# Fitting a nanobody to a histidine-rich face of a lipoprotein

A glutamate stands out on the target lipoprotein: it lies on a strand between a lysine and an isoleucine, in a patch rich in histidines.

Target sequence: MKKLPHLIGYAVVAATAGLIASCGTTVDSSDHTKHESSSAPSTTRTAGTPSAADVLGPPGVVPLTTPQPPAKLIVDPPIPEALAKGQVFIQYRAENLRIEPVFGPEALKVTPRIGHIHVVVDGAPWHWADASGEPVILVGLPPGPHKVEIILADANHHPLDHVTADFVVP

Starting nanobody (VHH): ELQLVESGGGLVQAGGSLTVSCAASGFAFSNMLMHWSRQAPGKERELVATISPFGLIDYADTVKGRFTISRDNAKNTLYLQMNSLKPEDTAMYYCARPSLYLPYEVYWGQGTQVTVSG

Co-folded model of the target and the binder:
């Protein structure tokens, strides 16, 4: 690939895991003892490490049984304090779509709808998919006017909505 | 299988016009940002025009006002209408779409040659 001249490092994809740990674990006090030999698999009954299900609860995404409402993209203007320093932070959210890094036509068979965004900076011939759910972060853009198109897409990259953010880097 | 097949290139006189087209298959064409790029012998490939799935269009300064990008989503076809052609427009013209996942990755067609004689 190349390269638009001078497109050095001005697109930064933030990949972060925002963990919100749930505390209220339920401990299964059923007793188990054997791992063993003759028979049923053993069952742990100690109040030890809670399972993922104990901490996270039931899955937030289930098989699709009915049509889903339309998805919508809401995008804020760049955060002014950061923009004043030449750093572009664009917060966004989706209605009727959960941002998740799951892709492919089989991922269309679930509810709530799963998807992500595509980010296009200044009409560049490339873009990227961002399924982090975090703000779009751009640093190192040259001073002057810029245009960013944010495209909301389902898990199979069907575009559902878009917003263009126009701003000036000081 | 993803395919991008350009056609319509050829030899044309300076000041003339030519339209190149790109037939796309193996993906949902209407969902994709598409672009034309060109490469002259011994030079780097350069962007000519882009069109987003929502119809936002951008042109390189060198072609603005002379070239028009368009798409026909019913025919899965991308077009580039080139008017007022100059010898410096001589290049291989490539239809392309970006990767769905990775920045800076682009899928290219085989190209169609446009030669502008003075």
């Amino acid at each position: 690939m190349k390269k638009l001249p001078h497109l050095i490092g001005y697109a930064v994809v933030a990949a972060t895991a925002g963990l919100i740990a749930s505390c209220g674990t339920t401990v299964d006090s059923s007793d188990h003892t054997k791992h063993e030999s003759s028979s049923a698999p053993s069952t742990t009954r100690t109040a030890g490490t809670p399972s993922a299900a104990d901490v996270l609860g039931p899955p937030g995404v289930v098989p699709l049984t009915t049509p889903q409402p339309p998805a919508k993209l809401i995008v804020d203007p760049p955060i002014p304090e950061a923009l004043a320093k030449g750093q572009v932070f664009i917060q966004y959210r989706a209605e009727n779509l959960r941002i998740e890094p799951v892709f492919g036509p089989e991922a269309l068979k679930v509810t709530p709808r799963i998807g992500h965004i595509h980010v296009v900076v200044d009409g560049a011939p490339w873009h990227w998919a961002d399924a982090s759910g975090e703000p779009v972060i751009l640093v190192g853009l040259p001073p002057g006017p810029h245009k960013v198109e944010i495209i909301l897409a389902d898990a199979n990259h069907h575009p559902l909505d878009h917003v263009t953010a126009d701003f000036v880097v000081p | 299988e993803l395919q991008l097949v350009e056609s319509g290139g050829g030899l044309v006189q300076a000041g003339g016009s030519l339209t190149v087209s790109c037939a796309a298959s193996g993906f949902a064409f209407s969902n994709m940002l598409m672009h034309w790029s060109r490469q002259a012998p011994g030079k780097e490939r350069e962007l000519v025009a882009t069109i987003s799935p929502f119809g936002l269009i951008d042109y390189a300064d060198t072609v603005k006002g002379r070239f028009t990008i368009s798409r026909d989503n019913a025919k899965n076809t991308l077009y580039l209408q080139m008017n007022s052609l100059k010898p410096e427009d001589t290049a291989m013209y490539y239809c392309a779409r970006p990767s769905l996942y990775l920045p800076y990755e682009v899928y290219w067609g085989q190209g169609t040659q446009v030669t502008v004689s003075g």

That glutamate is E149. Numbering is sequential along each chain, with no antibody scheme, and all substitutions were in the binder. Every structure and binding effect described here was computed, and none was measured.

## CDR2 and the target's strands

Trial 1 made F54Y in CDR2, and the variant was inferior to the start by the score. Neither could be placed reliably on the target, so contacts could not explain the cost of the added hydroxyl. The start was kept.

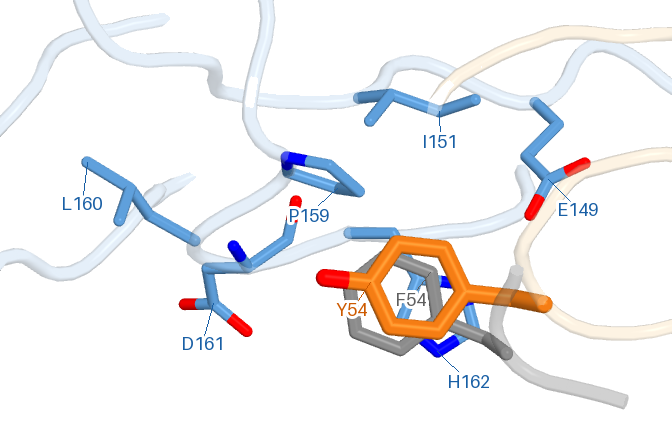
F54Y near target I151 and H162, with the old side chain gray, the new one orange and target residues blue. Throughout, dashed lines are the polar contacts of just the one model drawn; the text counts only contacts that most of the models share.

In trial 2, D58Y in CDR2 made the modelled interaction far stronger. A credible pose emerged, with Y58 resting against target D122 and G123. Exchanging a carboxylate for an aromatic ring probably removed repulsion from D122 and added packing surface. This became the best design so far.

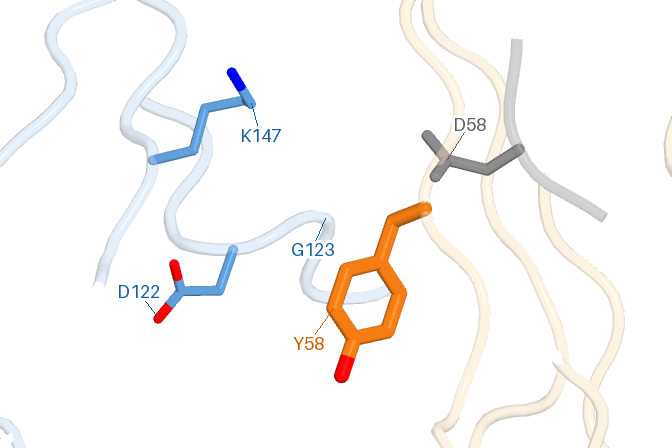
D58Y with target D122, G123 and K147.

Trial 3 combined F54D with L102V in CDR3 and was predicted to bind far more weakly. Binder F54 had nestled against target I151 and the stretch from P159 to H162, while L102 had no lasting partner. The variant had no reliable pose. A charge beside target I151 and D161 plausibly fitted badly, though neither substitution was isolated.

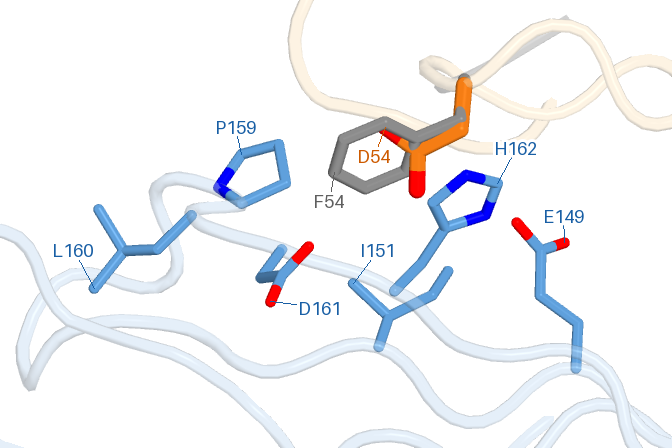
F54D overlaid on the earlier pose, near target E149, I151 and D161.

## Aromatic side chains of CDR3 and CDR2

With Y101S and Y104F, trial 4 was far inferior by the score. Binder Y101 had touched target I20 and F103, whereas serine found no steady partner. The pose moved, and F104 lay against target W128 where Y104 had met W126. Losing either the ring at 101 or the hydroxyl at 104 could have mattered.

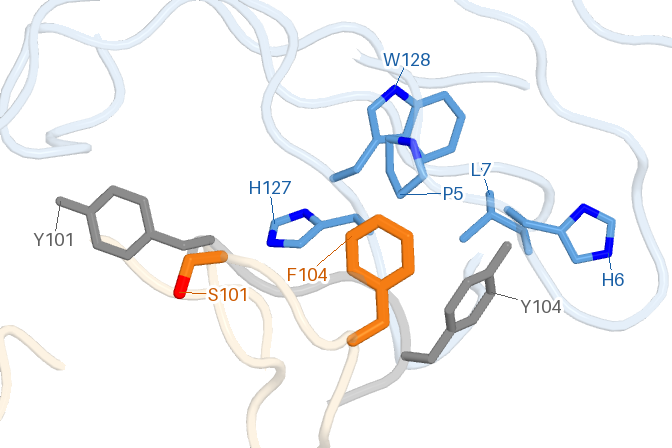
Y101S and Y104F near target L7, H127 and W128, with the old binder overlaid on the new pose.

Trial 5 paired F54R with Y101F, and the modelled interaction became much weaker. Both original rings had packed against the target, but the variant could not be placed with confidence. Flexible, charged arginine was probably a poor match for target I151 and P159, although Y101F may have contributed.

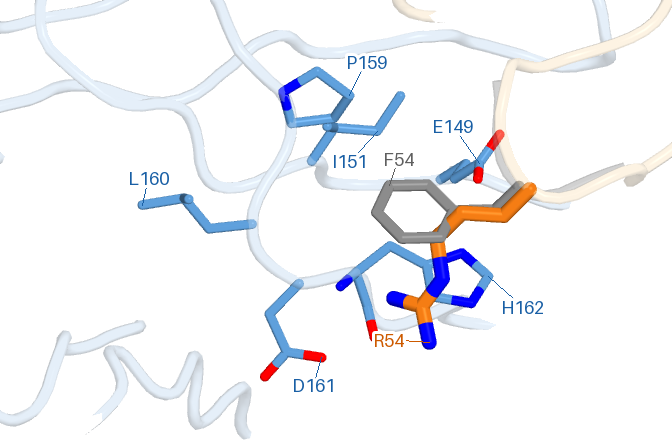
F54R overlaid on the earlier pose, near target I151, P159 and H162.

## The target's histidine-bearing loops and their surroundings

Trial 6 introduced N31D in CDR1 and I57T in CDR2, and was predicted to bind more tightly. Binder residue 31 lay against target H158 and P159 before and after, while residue 57 had no steady contact in either form. The pose shifted, bringing binder Y58 against target K147. That contact may have helped, but neither substitution could be credited alone. Both were carried forward.

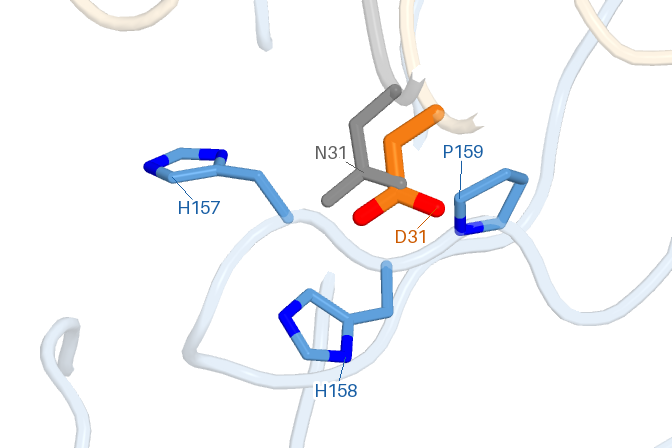
N31D beside target H157, H158 and P159.

P103M and Y104V, in trial 7, weakened the modelled interaction. In the best design so far, binder P103 touched target W128, while Y104 packed against target I8 and W126 and hydrogen-bonded to the I8 backbone. Neither replacement held a contact, which likely loosened CDR3's grip.

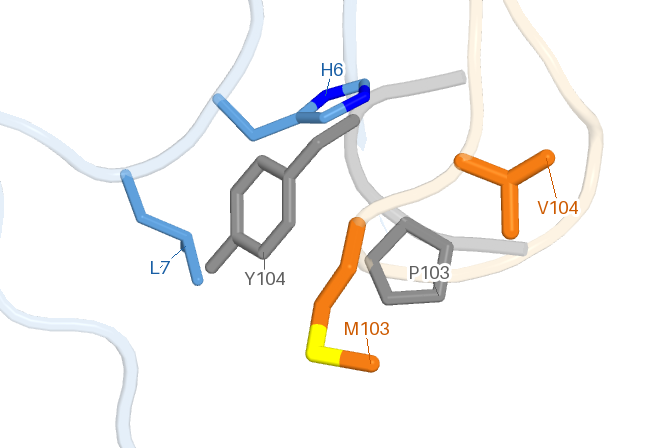
P103M and Y104V near target H6 and L7, with the old binder overlaid on the new pose.

Trial 8, D31Y with P98L in CDR3, proved far inferior by the score. Binder Y31 still met target H158 and P159, and L98 added target P125 to proline's partners, W126 and H127. As the pose moved, binder L56 and L100 gained contacts, but P53 left target I151 and Y58 left K147. This mixed exchange did not readily explain so large a decline.

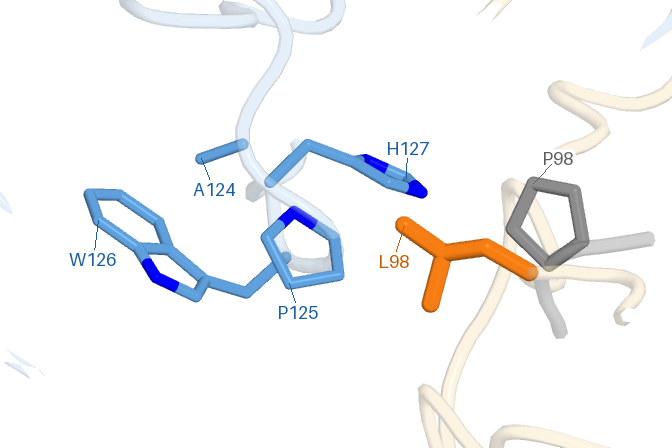
P98L beside target A124 through H127.

In trial 9, D31F and P53F gave much weaker predicted binding. Binder D31 had touched target H158 and P159, and P53 in CDR2 had touched I151 and P159. No dependable pose remained. Two bulky rings may have crowded target P159, or CDR2 may have needed proline's rigid backbone.

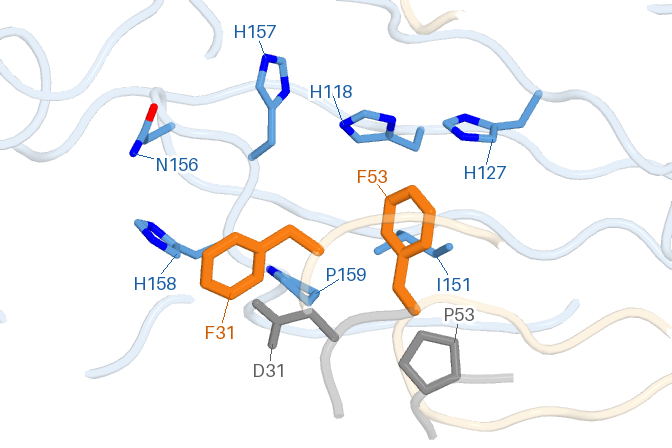
D31F and P53F near target I151, H158 and P159.

Trial 10 made D31N and F54Y, and the modelled interaction was far weaker. Both positions had bordered target P159, but the variant had no trustworthy placement. Because asparagine at 31 had allowed a pose earlier, and F54Y alone had fared worse, the added hydroxyl was the likelier cause.

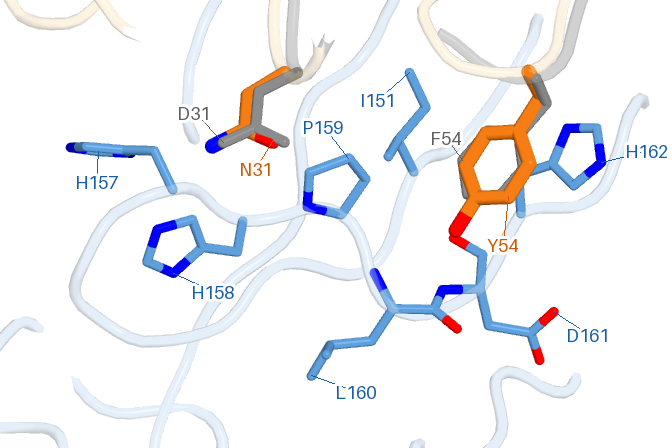
D31N and F54Y near target I151, H158, P159 and H162.

## Around the target's tryptophans

Trial 11 tested L100P with Y104N and was inferior by the score. Binder L100 had leaned on target H157, whereas proline only grazed H118 and H127 through A129. Asparagine kept none of tyrosine's contacts with target I8 and W126. The shifted pose brought binder P98 onto target P125, apparently too little compensation.

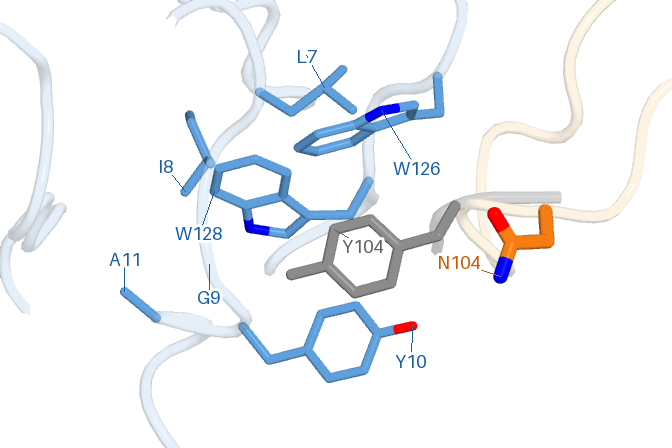
Y104N near target I8, W126 and W128.

P98T and L102P, in trial 12, left predicted binding about the same. Binder residue 98 traded packing against target W126 and H127 for contact with P125 and a hydrogen bond to its backbone. Residue 102 went from brushing target H127 to resting on H157. In the altered pose, binder L100 moved from target H157 to H118 and H127, and L56 reached K147, while binder L47 and P53 lost contacts. Gains and losses may have cancelled, and neither substitution was kept.

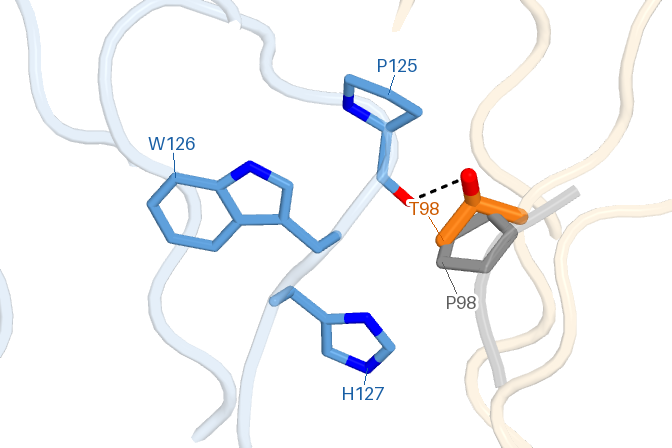
P98T beside target P125, W126 and H127.

Trial 13, with P53I and Y104I, was predicted to bind far more weakly. Binder P53 had met target I151 and P159, and Y104 had held I8 and W126. The variant lacked a reliable pose, perhaps because two binding loops were disturbed together.

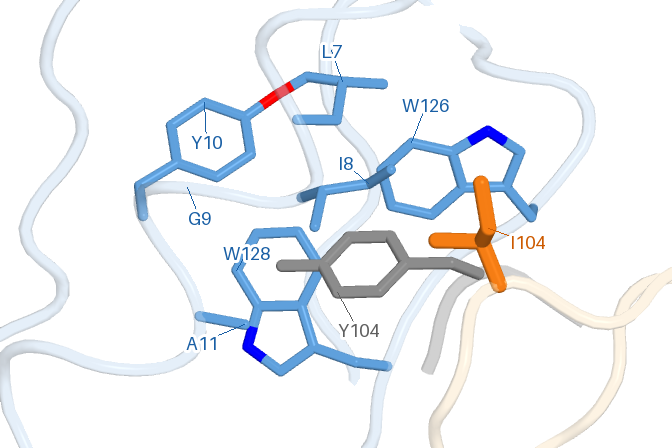
Y104I overlaid on the earlier pose, near target I8, W126 and W128.

## The strand surface at target E149 and H162

In trial 14, F54S made the modelled interaction far weaker. No convincing pose survived the loss of the ring that had covered target I151 and P159 through H162. This single substitution isolated position 54, and suggested that serine was too small and polar for that surface.

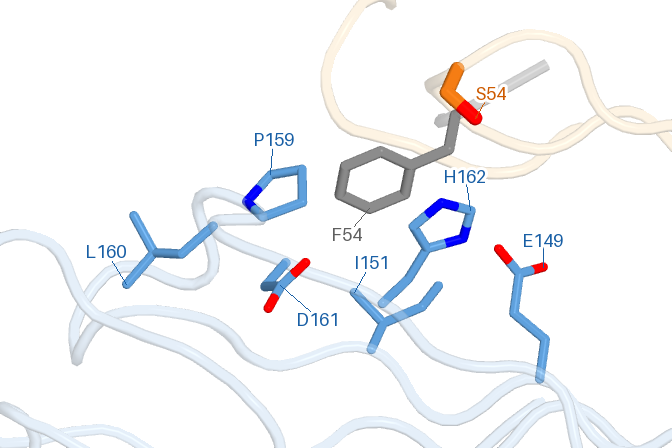
F54S overlaid on the earlier pose, near target I151, P159 and H162.

Trial 15 made L56W in CDR2 and was inferior by the score. Leucine had touched target E149, and tryptophan also reached G123, K147 and T164. However, binder P53 lost target I151 and Y58 lost K147, so the large ring may have gained its contacts at its neighbours' expense.

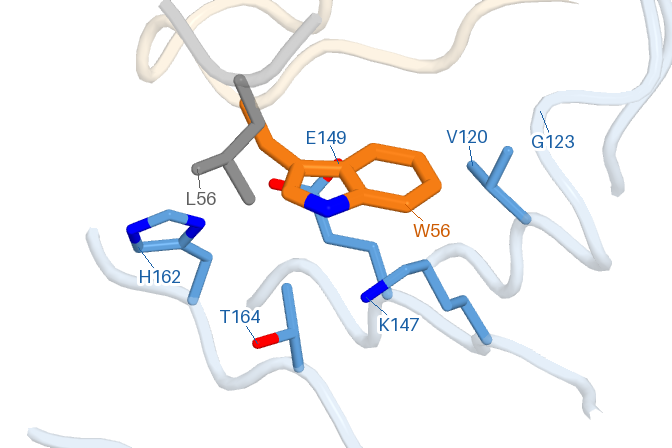
L56W among target G123, K147, E149 and T164.

Trial 16 combined L56T with P98T and was predicted to bind far more tightly. Binder T56 kept leucine's packing against target E149 and added hydrogen bonds to E149 and H162, fitting partners for a hydroxyl that can both donate and accept. T98 again exchanged target W126 and H127 for a hydrogen bond to the P125 backbone.

As the pose shifted, the backbone of binder S99 hydrogen-bonded to target H127, and L100 settled against H118 and H127. Binder D31, L47 and P53 lost target H158, P125 and I151, respectively. Comparison with trial 12 pointed toward T56 as the main contributor, although L102P could have masked a benefit of T98 there. Both substitutions were kept.

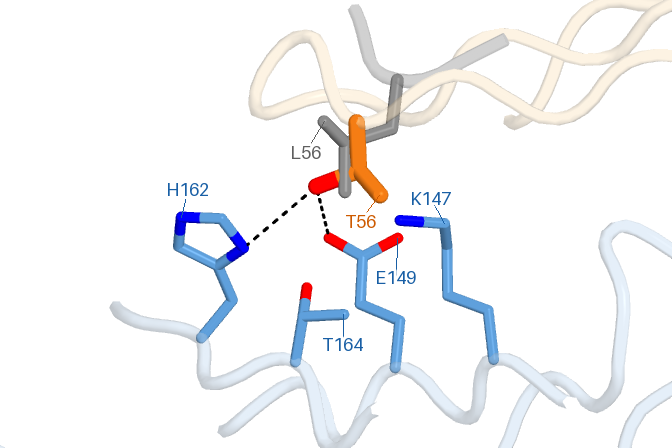
L56T with target K147, E149, H162 and T164.

## The whole interface

The best design overall came from trial 16. It carried N31D, L56T, I57T, D58Y and P98T, had a confidently predicted interface, and was far superior to the start by the score.

Final sequence: ELQLVESGGGLVQAGGSLTVSCAASGFAFSDMLMHWSRQAPGKERELVATISPFGTTYYADTVKGRFTISRDNAKNTLYLQMNSLKPEDTAMYYCARTSLYLPYEVYWGQGTQVTVSG

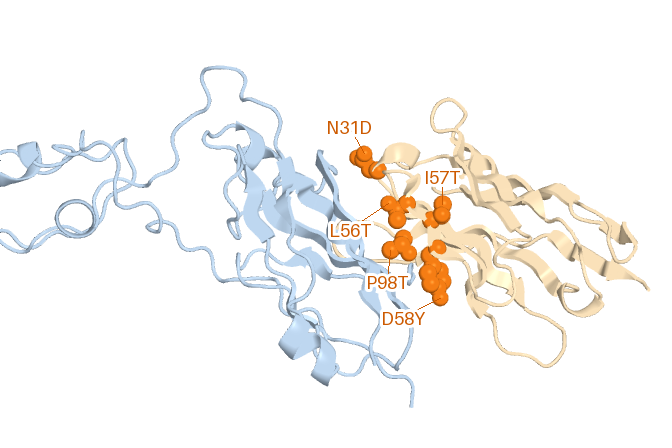
The final complex, with the target pale blue, the binder pale orange and side chains that differ from the start as orange spheres.

The predictions favored a binder anchored through CDR2: phenylalanine at 54 against target I151 and P159 through H162, a small hydrogen-bonding side chain at 56 facing E149 and H162, and tyrosine rather than aspartate at 58 beside D122. Binder S52 and T50 added hydrogen bonds to target E149 and the G123 backbone, respectively.

In CDR3, the favored design placed threonine at 98 against target P125, leucine at 100 and tyrosine at 104 against H118 and H127, and tyrosine at 101 against H157. These preferences were less certain, since all came from paired substitutions.

The predictions argued against tyrosine, serine or a charge at binder position 54, and against tryptophan at 56. On paired evidence only, they also disfavored aromatic rings at 31, larger replacements for P53, and giving up Y104.